Design history of a minibinder against an Autographiviridae lysozyme

The starting design was a 63-residue, four-helix minibinder modelled against an Autographiviridae lysozyme, or possibly one domain of it.

Target: MDNNYRARTDFIVVHSTKTKSNQDLNAKDITLLHRKEGFFHNAFHFIIKRDGTIEEGRPEDMSGAILPINQPLITNQNSIAIALVGGLADDGKSLDTNFTYLQYASLRELVKRLKKKYKVEVVGCRNAINSKSCMSFDVLSIVD

Starting design: QSLIERARRILQKNYMYLAGYEIDIIIKMSKEEFLEYLEKEGFSPEQIERWMKIYEILKRAAA

The predicted pose of the binder on its target:
């Protein structure tokens, strides 16, 4: 298998890091957390910090790793993963759309740039993975 | 083929997926090089033990 590159790019999946609003993480921090979870590298292609800074995780043109292996439509081999730092309420248990407008602005700009390069549909984590562990929020209202 | 299936079971048990480029990075290294890589990258002893088992499976499947 000589699949060093992602087979195709049909989707952008927007995730959260599921961290509190007072926790800002960079790509290196997320790499370390993902290694504790059993990943070899950062499982996200892009990370948007709370101040709107965009950092790269795994190389943009390589396959992802964050999605389960038996996905029927949206897979690690056809999608780019963008993570917004945040998404956990102050109680440390509930999901919360506590992202900043700097993050939303950066998400819009990043999606616009990627759509110039790829013919993609943008979806949220819940739409890609039918799991309650994913935040349900209207990502299209943000990036359209 | 059965070795590849065993490797996939181990990866699924750890809720992770290896991309082709990650597999390529891993199998290009000798056992000693991979161990040094894991230590330099800050993997814990428990993580190193797990990844050295995965390394053995991938190397055997690649032969």
């Amino acid at each position: 298998m000589d699949n060093n590159y992602r087979a195709r790019t049909d989707f952008i999946v927007v995730h959260s890091t599921k961290t509190k609003s007072n926790q800002d993480l960079n790509a290196k921090d997320i790499t370390l957390l993902h290694r504790k979870e059993g990943f070899f590298h950062n499982a996200f292609h892009f990370i948007i910090k709370r101040d709107g800074t965009i950092e790269e995780g795994r190389p943009e043109d390589m396959s992802g790793a964050i999605l389960p292996i038996n996905q029927p439509l949206i897979t690690n081999q056809n999608s780019i993963a963008i993570a917004l730092v945040g998404g956990l309420a102050d109680d440390g248990k509930s999901l919360d759309t506590n992202f900043t407008y700097l993050q939303y602005a950066s998400l819009r700009e990043l999606v616009k740039r990627l759509k110039k390069k790829y013919k993609v549909e943008v979806v949220g984590c819940r739409n890609a993975i039918n799991s309650k562990s994913c935040m349900s929020f209207d990502v299209l209202s943000i990036v359209d | 083929q059965s070795l590849i299936e065993r490797a996939r079971r181990i990866l699924q048990k750890n809720y992770m997926y290896l991309a082709g480029y990650e597999i390529d990075i891993i199998i290009k290294m000798s056992k000693e090089e991979f161990l040094e890589y894991l230590e330099k990258e800050g993997f814990s002893p428990e993580q190193i033990e797990r990844w050295m088992k995965i390394y053995e499976i991938l190397k055997r499947a690649a032969a």

The binder's Leu18, Glu22, Ile26, Phe34, Tyr37 and Trp51 gathered around Phe40, in a target loop. Binder Glu22 and Glu41 formed salt bridges with target Arg58 and Arg35, respectively, while binder Tyr17 and Tyr21 lay against neighboring target loops.

Every structure and outcome here came from computation, and none from an assay. Each variant was built on the incumbent, the best design so far, and compared with it.

1. Phenylalanine went in place of Tyr17 and valine in place of Ile26. Tyr17 had packed on target Ala65, Ile69 and Asn76 and hydrogen-bonded to Gln77; Ile26 had rested on target Phe40. Predicted binding was far lower, and the starting design stayed. Phe17 turned to target Gly38 and Phe39. Val26 still reached Phe40, but binder Glu22 lost its bond to the target's His41 backbone. The missing hydroxyl or the smaller side chain may have been responsible.

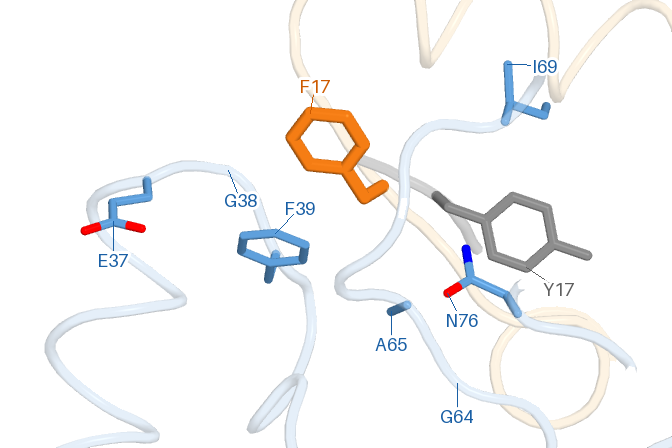
Phenylalanine in place of Tyr17 near target Gly38, Phe39 and Ile69, with the old side chain gray, the new one orange and target residues blue. Only one of the repeated predictions is pictured each time, with dashes for its possible hydrogen bonds; the text counts only contacts that most of the models share.

2. Tyrosine went in place of Asn14, which had grazed target Glu37, and phenylalanine in place of Tyr21, which had packed on target Asn4, Arg58, Pro59 and Met62 and hydrogen-bonded to Arg58. The model estimated that this diminished binding, so neither change was kept. Tyr14 found no steady partner. Phe21 retained most of the packing but lacked the hydrogen bond, suggesting that this site valued a polar group.

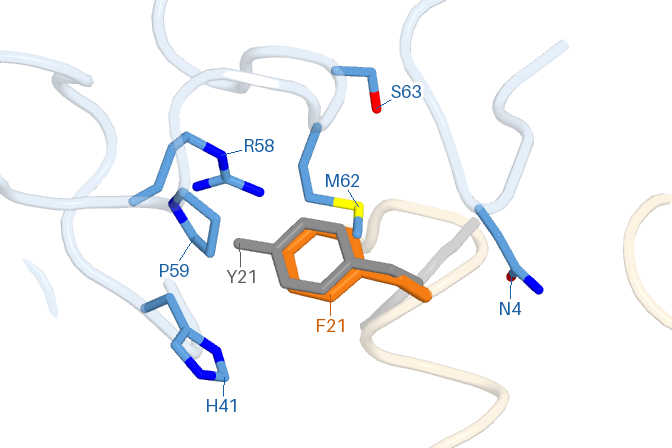
Phenylalanine in place of Tyr21, beside target Asn4, Arg58 and Met62.

3. Glutamine went in place of Ile25, which had brushed target Phe40 and His41, and tryptophan in place of Phe43, which had leaned on target Arg35. Against the incumbent, the variant was predicted to bind more strongly, and it took over. Gln25 remained peripheral, while Trp43 reached both Arg35 and Phe40, and binder Glu41 gained a backbone hydrogen bond to Arg35. The larger ring plausibly helped enclose Phe40, though neither change was tested alone.

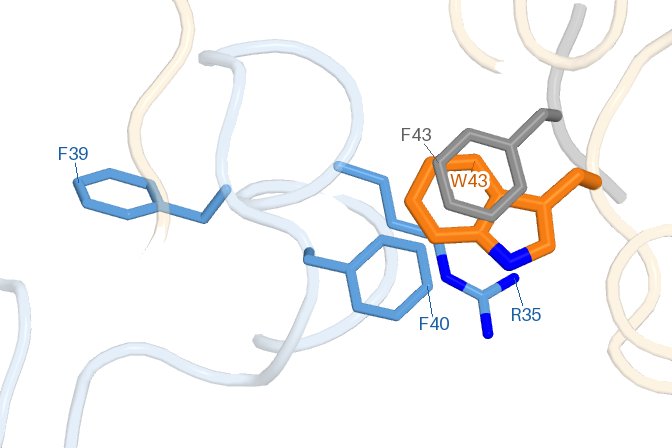
Tryptophan in place of Phe43, with target Arg35, Phe39 and Phe40.

4. Threonine went in place of Tyr17, then packed against target Phe39, Ala65 and Ile69, and tryptophan in place of Gln47, which had skimmed target Arg35 and Lys36. The computed binding call was a large loss, and the incumbent stood. The model could not place the variant reliably. A β-branched residue may have strained the binder's loop, or tryptophan may have crowded the interface edge.

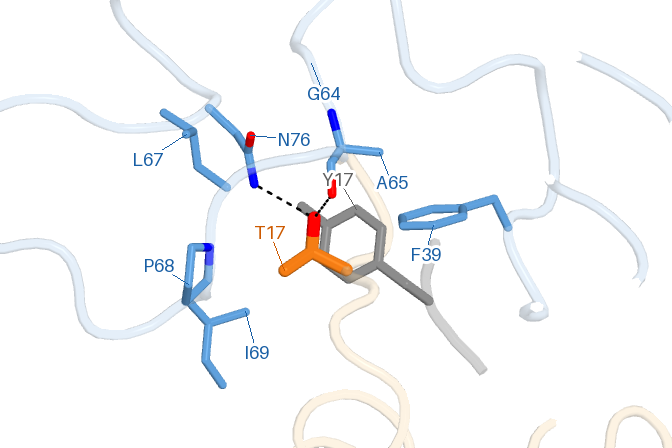
Threonine in place of Tyr17, near target Phe39, Ala65 and Ile69.

5. Tyrosine went in place of both Asp24, which had lightly touched target Asp2 and Asn4, and Ile26, which had packed on target Phe40. Modelled binding deteriorated sharply, and the variant was dropped. No dependable arrangement emerged, perhaps because a bulky ring did not fit the space isoleucine had filled.

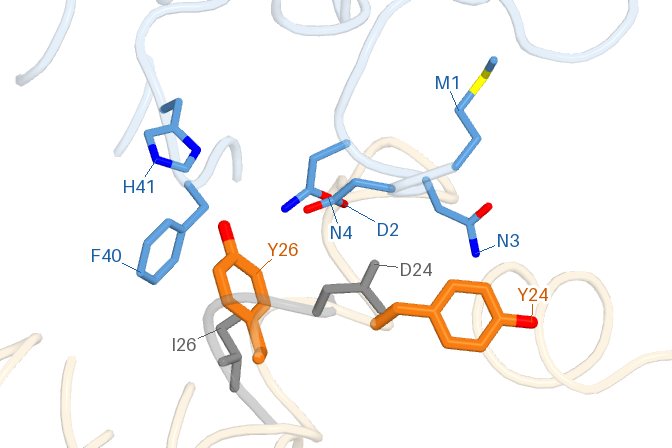
Tyrosines in place of Asp24 and Ile26, with target Asp2, Asn4 and Phe40.

6. Leucine went in place of Ile4, which had grazed target Asn3, and glutamate in place of Tyr21, which had packed on target Asn4 and Met62 and hydrogen-bonded to Arg58. Predicted binding was higher, making this the incumbent. Leu4 packed on target Tyr5. Glu21 lay against target Tyr5, Met62 and Ser63, hydrogen-bonding to the Ser63 side chain and the backbones of Arg6 and Ser63. Binder Tyr17 and Leu18 also gained bonds to target Asn4. A carboxylate readily accepts bonds from backbone amides and hydroxyls, which probably suited this site, although Leu4 may have contributed.

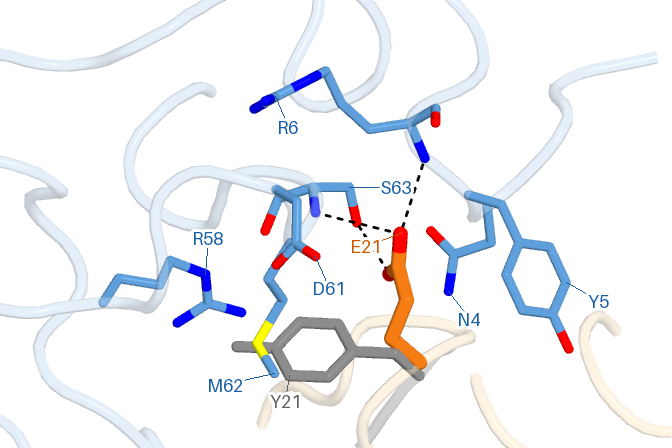
Glutamate in place of Tyr21, among target Tyr5, Arg6, Met62 and Ser63.

7. Lysine went in place of Glu5 and tryptophan in place of Tyr15. The old residues had only brushed the target, the former at Met1 and the latter at Glu37 and Gly38. The model estimated little change in binding, and the incumbent remained. Lys5 had no lasting contact and Trp15 stayed marginal, so both probably faced mostly solvent.

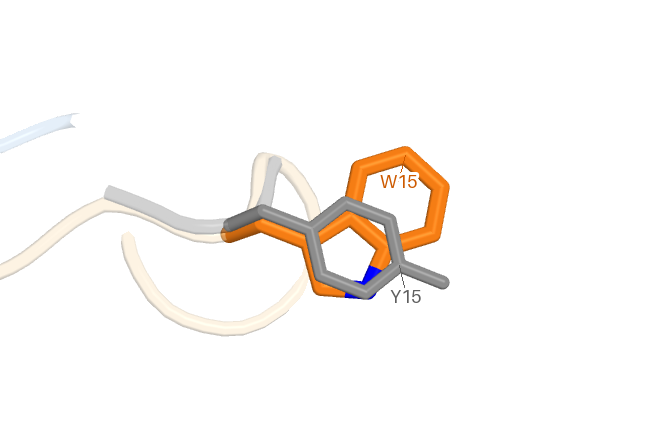
Tryptophan in place of Tyr15, with no target residue near enough to draw.

8. Leucine went in place of Gln12, which had skimmed target Ile69, and tyrosine in place of Glu22. That glutamate had packed on target Phe40, His41 and Met62, hydrogen-bonded to the His41 side chain and backbone, and paired with Arg58. Predicted binding was far weaker than the incumbent's, and both changes were discarded. The variant's position was uncertain. Exchanging a well-connected carboxylate for a large neutral ring seemed the likelier cause.

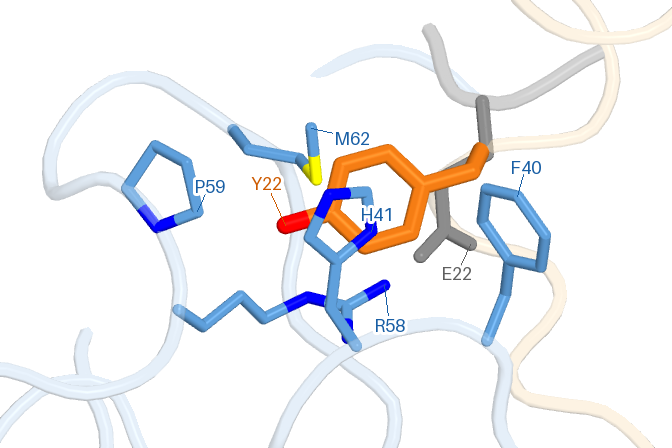
Tyrosine in place of Glu22, laid onto the incumbent's pose near target Phe40, His41 and Arg58.

9. Valine went in place of Tyr17 and aspartate in place of Trp43. Tyr17 had hydrogen-bonded to target Asn4, Gly38 and Gly64 and packed on Phe39 and Ala65; Trp43 had spanned target Arg35 and Phe40. The computed call on binding was a loss, leaving the incumbent unchanged. Val17 made only glancing contact. Asp43 formed a salt bridge with Arg35, but neither it nor binder Leu38 packed on Phe40. The new charge pair apparently could not repay the contacts given up.

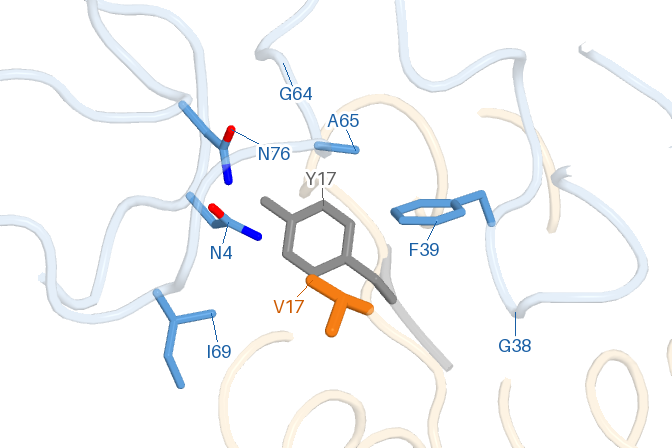
Valine in place of Tyr17, near target Gly38, Phe39 and Ala65.

10. Tryptophan went in place of Ala19, which had sat lightly against target Asn4, Arg58 and Ser63, and methionine in place of Ile26, a neighbor of target Phe40. Modelled binding deteriorated greatly, and the incumbent was retained. No convincing complex was found. Tryptophan may have lacked room, or flexible methionine may have lost isoleucine's fit.

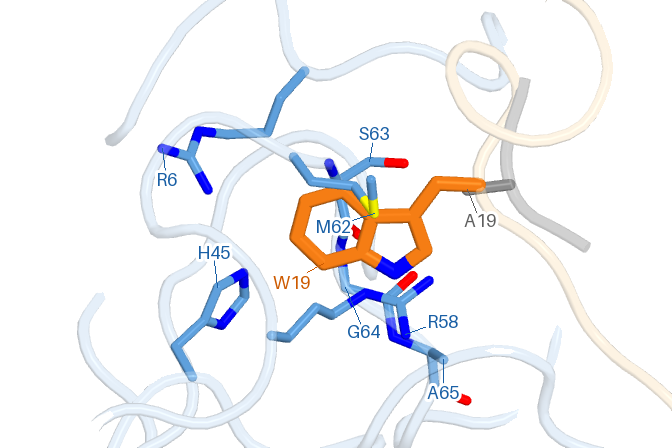
Tryptophan in place of Ala19, laid onto the incumbent's pose beside target Arg58, Met62 and Ser63.

11. Leucine went in place of Glu21, which had bonded to target Arg6 and Ser63, and lysine in place of Glu41, whose backbone had bonded to target Arg35. Predicted binding was much lower, so the variant was set aside. The model settled on no trustworthy placement. Leucine could not reproduce glutamate's hydrogen bonds, and lysine may have been repelled by Arg35.

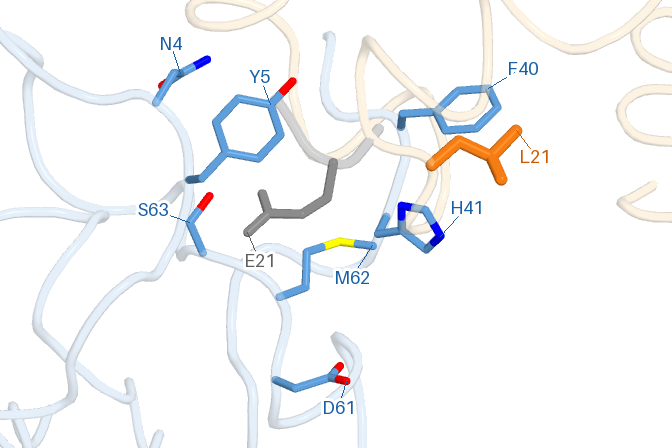
Leucine in place of Glu21, laid onto the incumbent's pose near target Tyr5, Met62 and Ser63.

12. Proline went in place of Glu21 and aspartate in place of Glu22. The former glutamate had held target Arg6 and Ser63, the latter His41 and Arg58. The model estimated that binding was greatly diminished, and neither change survived. The variant could not be positioned with confidence. Proline offered no side-chain hydrogen bonds and aspartate had less reach, so both polar anchors were probably compromised.

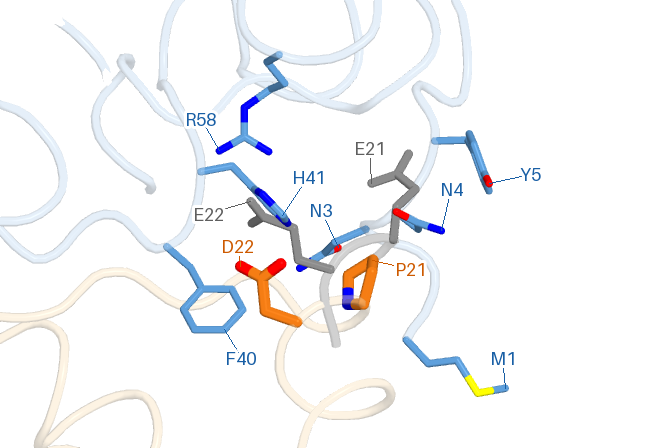
Proline in place of Glu21 and aspartate in place of Glu22, with target Tyr5, His41 and Arg58.

13. Glutamate went in place of Leu4, which had packed on target Tyr5, and aspartate in place of Glu22, the partner of target His41 and Arg58. Against the incumbent, predicted binding was far weaker, and the variant was dropped. Again no reliable complex emerged. With Glu21 intact this time, the result hinted that position 22 needed length as well as charge, though losing the leucine could also have mattered.

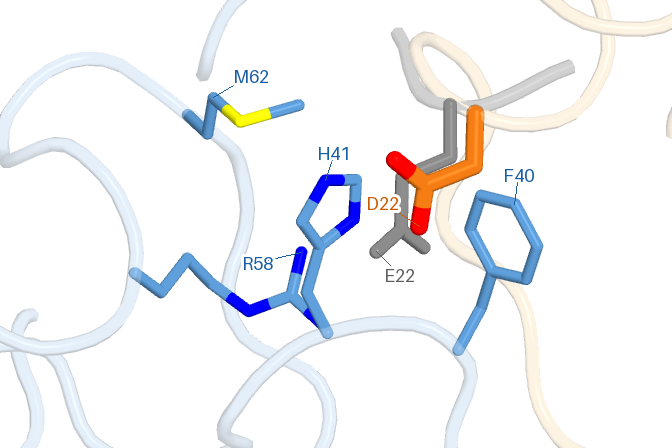
Aspartate in place of Glu22, beside target Phe40, His41, Arg58 and Met62.

14. Glycine went in place of Tyr15 and tyrosine in place of Met16. Both old residues had grazed target Gly38, and Tyr15 also Glu37. The computed binding call was a gain, and this variant became the incumbent. The new residues remained marginal. Elsewhere, binder Glu5 bonded to target Asn4 and binder Gln12 packed on target Ile69, while binder Leu4 left target Tyr5 and binder Tyr17 and Leu18 released Asn4. These contacts did not clearly explain the gain; glycine may have eased the loop's turn.

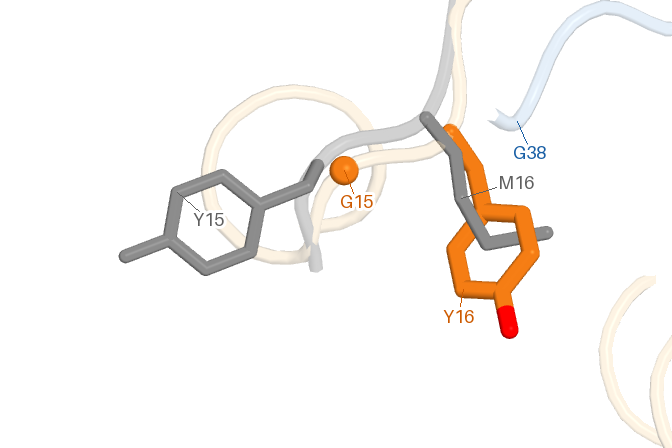
Glycine in place of Tyr15 and tyrosine in place of Met16, near target Gly38.

15. Serine went in place of Phe34, which had packed on target Phe40, and aspartate in place of Gln47, which had brushed target Arg35 and Lys36. Modelled binding deteriorated steeply, and the incumbent held. The binder shifted on the target: Ser34 had no steady contact, binder Leu18 came off Phe40, and Asp47 stayed peripheral. Removing the ring probably opened the hydrophobic pocket around Phe40.

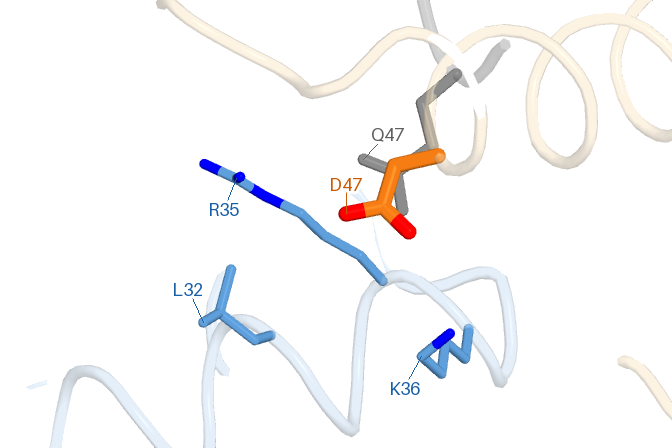
Aspartate in place of Gln47, near target Leu32, Arg35 and Lys36.

16. Glutamine went in place of Tyr17, which had packed on target Gly38 and Phe39 and shared a backbone hydrogen bond with Gly38. Isoleucine went in place of Leu38, which had touched target Phe40. Predicted binding was about steady, so the incumbent stayed. Gln17 preserved the backbone bond and Phe39 packing, and Ile38 still met Phe40. Binder Leu18 and Glu22 lost their Phe40 packing, perhaps offset by new links from binder Gln25 and Glu41 to target His41 and Arg35, respectively. A ring at position 17 appeared dispensable here.

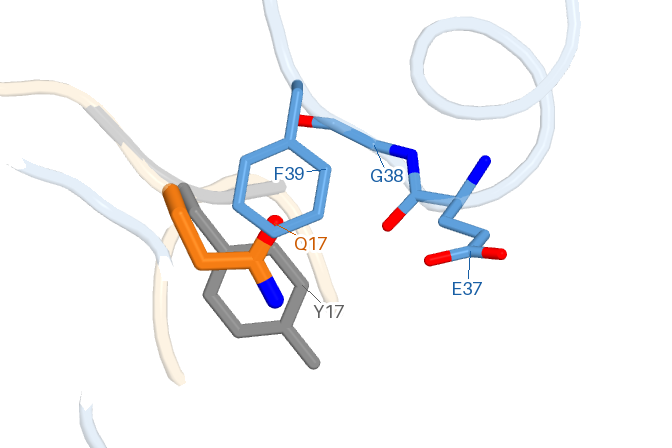
Glutamine in place of Tyr17, with target Glu37, Gly38 and Phe39.

17. Isoleucine went in place of Leu18 and threonine in place of Ile26; both old residues had packed on target Phe40. The model estimated a severe drop in binding, and both changes were discarded. It gave no credible placement. Altered branching on one side of Phe40 and a smaller, polar residue on another may have spoiled the fit.

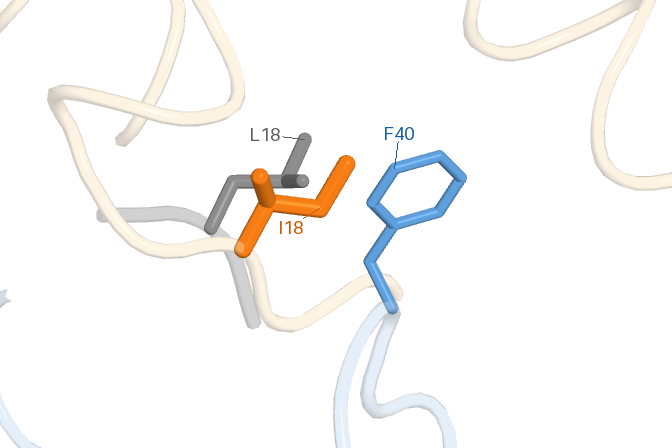
Isoleucine in place of Leu18, laid onto the incumbent's pose beside target Phe40.

18. Aspartate went in place of Gly20, whose backbone had hydrogen-bonded to that of target Asn4, and asparagine in place of Gln25, which had skimmed target Phe40, His41 and Met62. Predicted binding was far weaker than the incumbent's, and the variant was not kept. Neither new residue held a steady contact. Binder Glu5 and Arg8 lost target Asn4, and binder Glu21 traded packing on target Met62 for Asn4. A side chain at position 20 may have obstructed the close backbone approach.

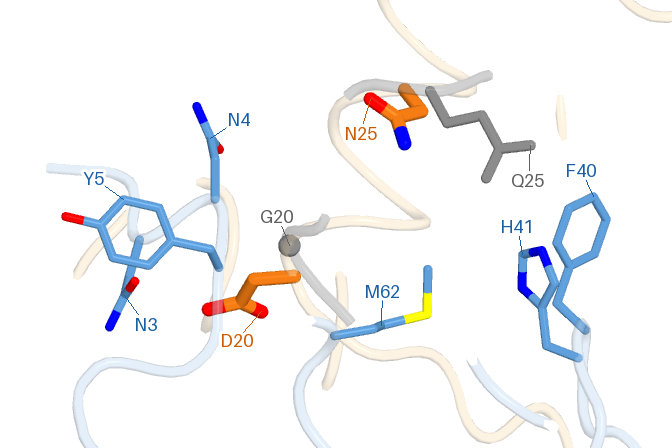
Aspartate in place of Gly20 and asparagine in place of Gln25, with target Asn4, Phe40 and Met62.

The best design was variant 14, which carried Leu4, Gly15, Tyr16, Glu21, Gln25 and Trp43. Its interface was modelled with confidence, and it was predicted to bind far better than the start.

Final design: QSLLERARRILQKNGYYLAGEEIDQIIKMSKEEFLEYLEKEGWSPEQIERWMKIYEILKRAAA

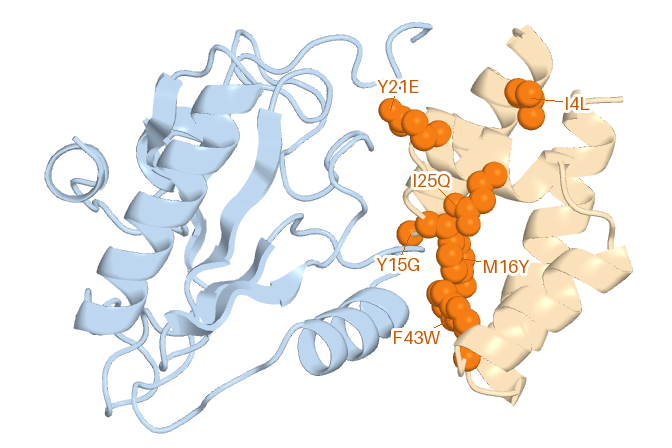
The whole final complex, with the target pale blue, the binder pale orange and side chains that differ from the start as orange spheres.

The predictions favored, above all, a close-fitting hydrophobic pocket for target Phe40, built from binder Leu18, Ile26, Phe34, Tyr37, Leu38, Trp43 and Trp51, with Trp43 also covering target Arg35. Beside it they favored two glutamates: Glu21 for the target's Arg6 backbone and Ser63, and Glu22 for target His41 and Arg58. Backbone bonds from binder Tyr17, Gly20 and Glu41 to target Gly38, Asn4 and Arg35, respectively, steadied the rim. Position 17 tolerated glutamine, and the loop before it accommodated glycine at 15 with tyrosine at 16.

Because changes always came in pairs, each preference remained an inference. The predictions argued against replacing Ile26, shrinking Phe34 or Trp43, shortening Glu22, putting a nonpolar residue at 21, adding bulk at 19 or 20, and setting a positive charge opposite target Arg35.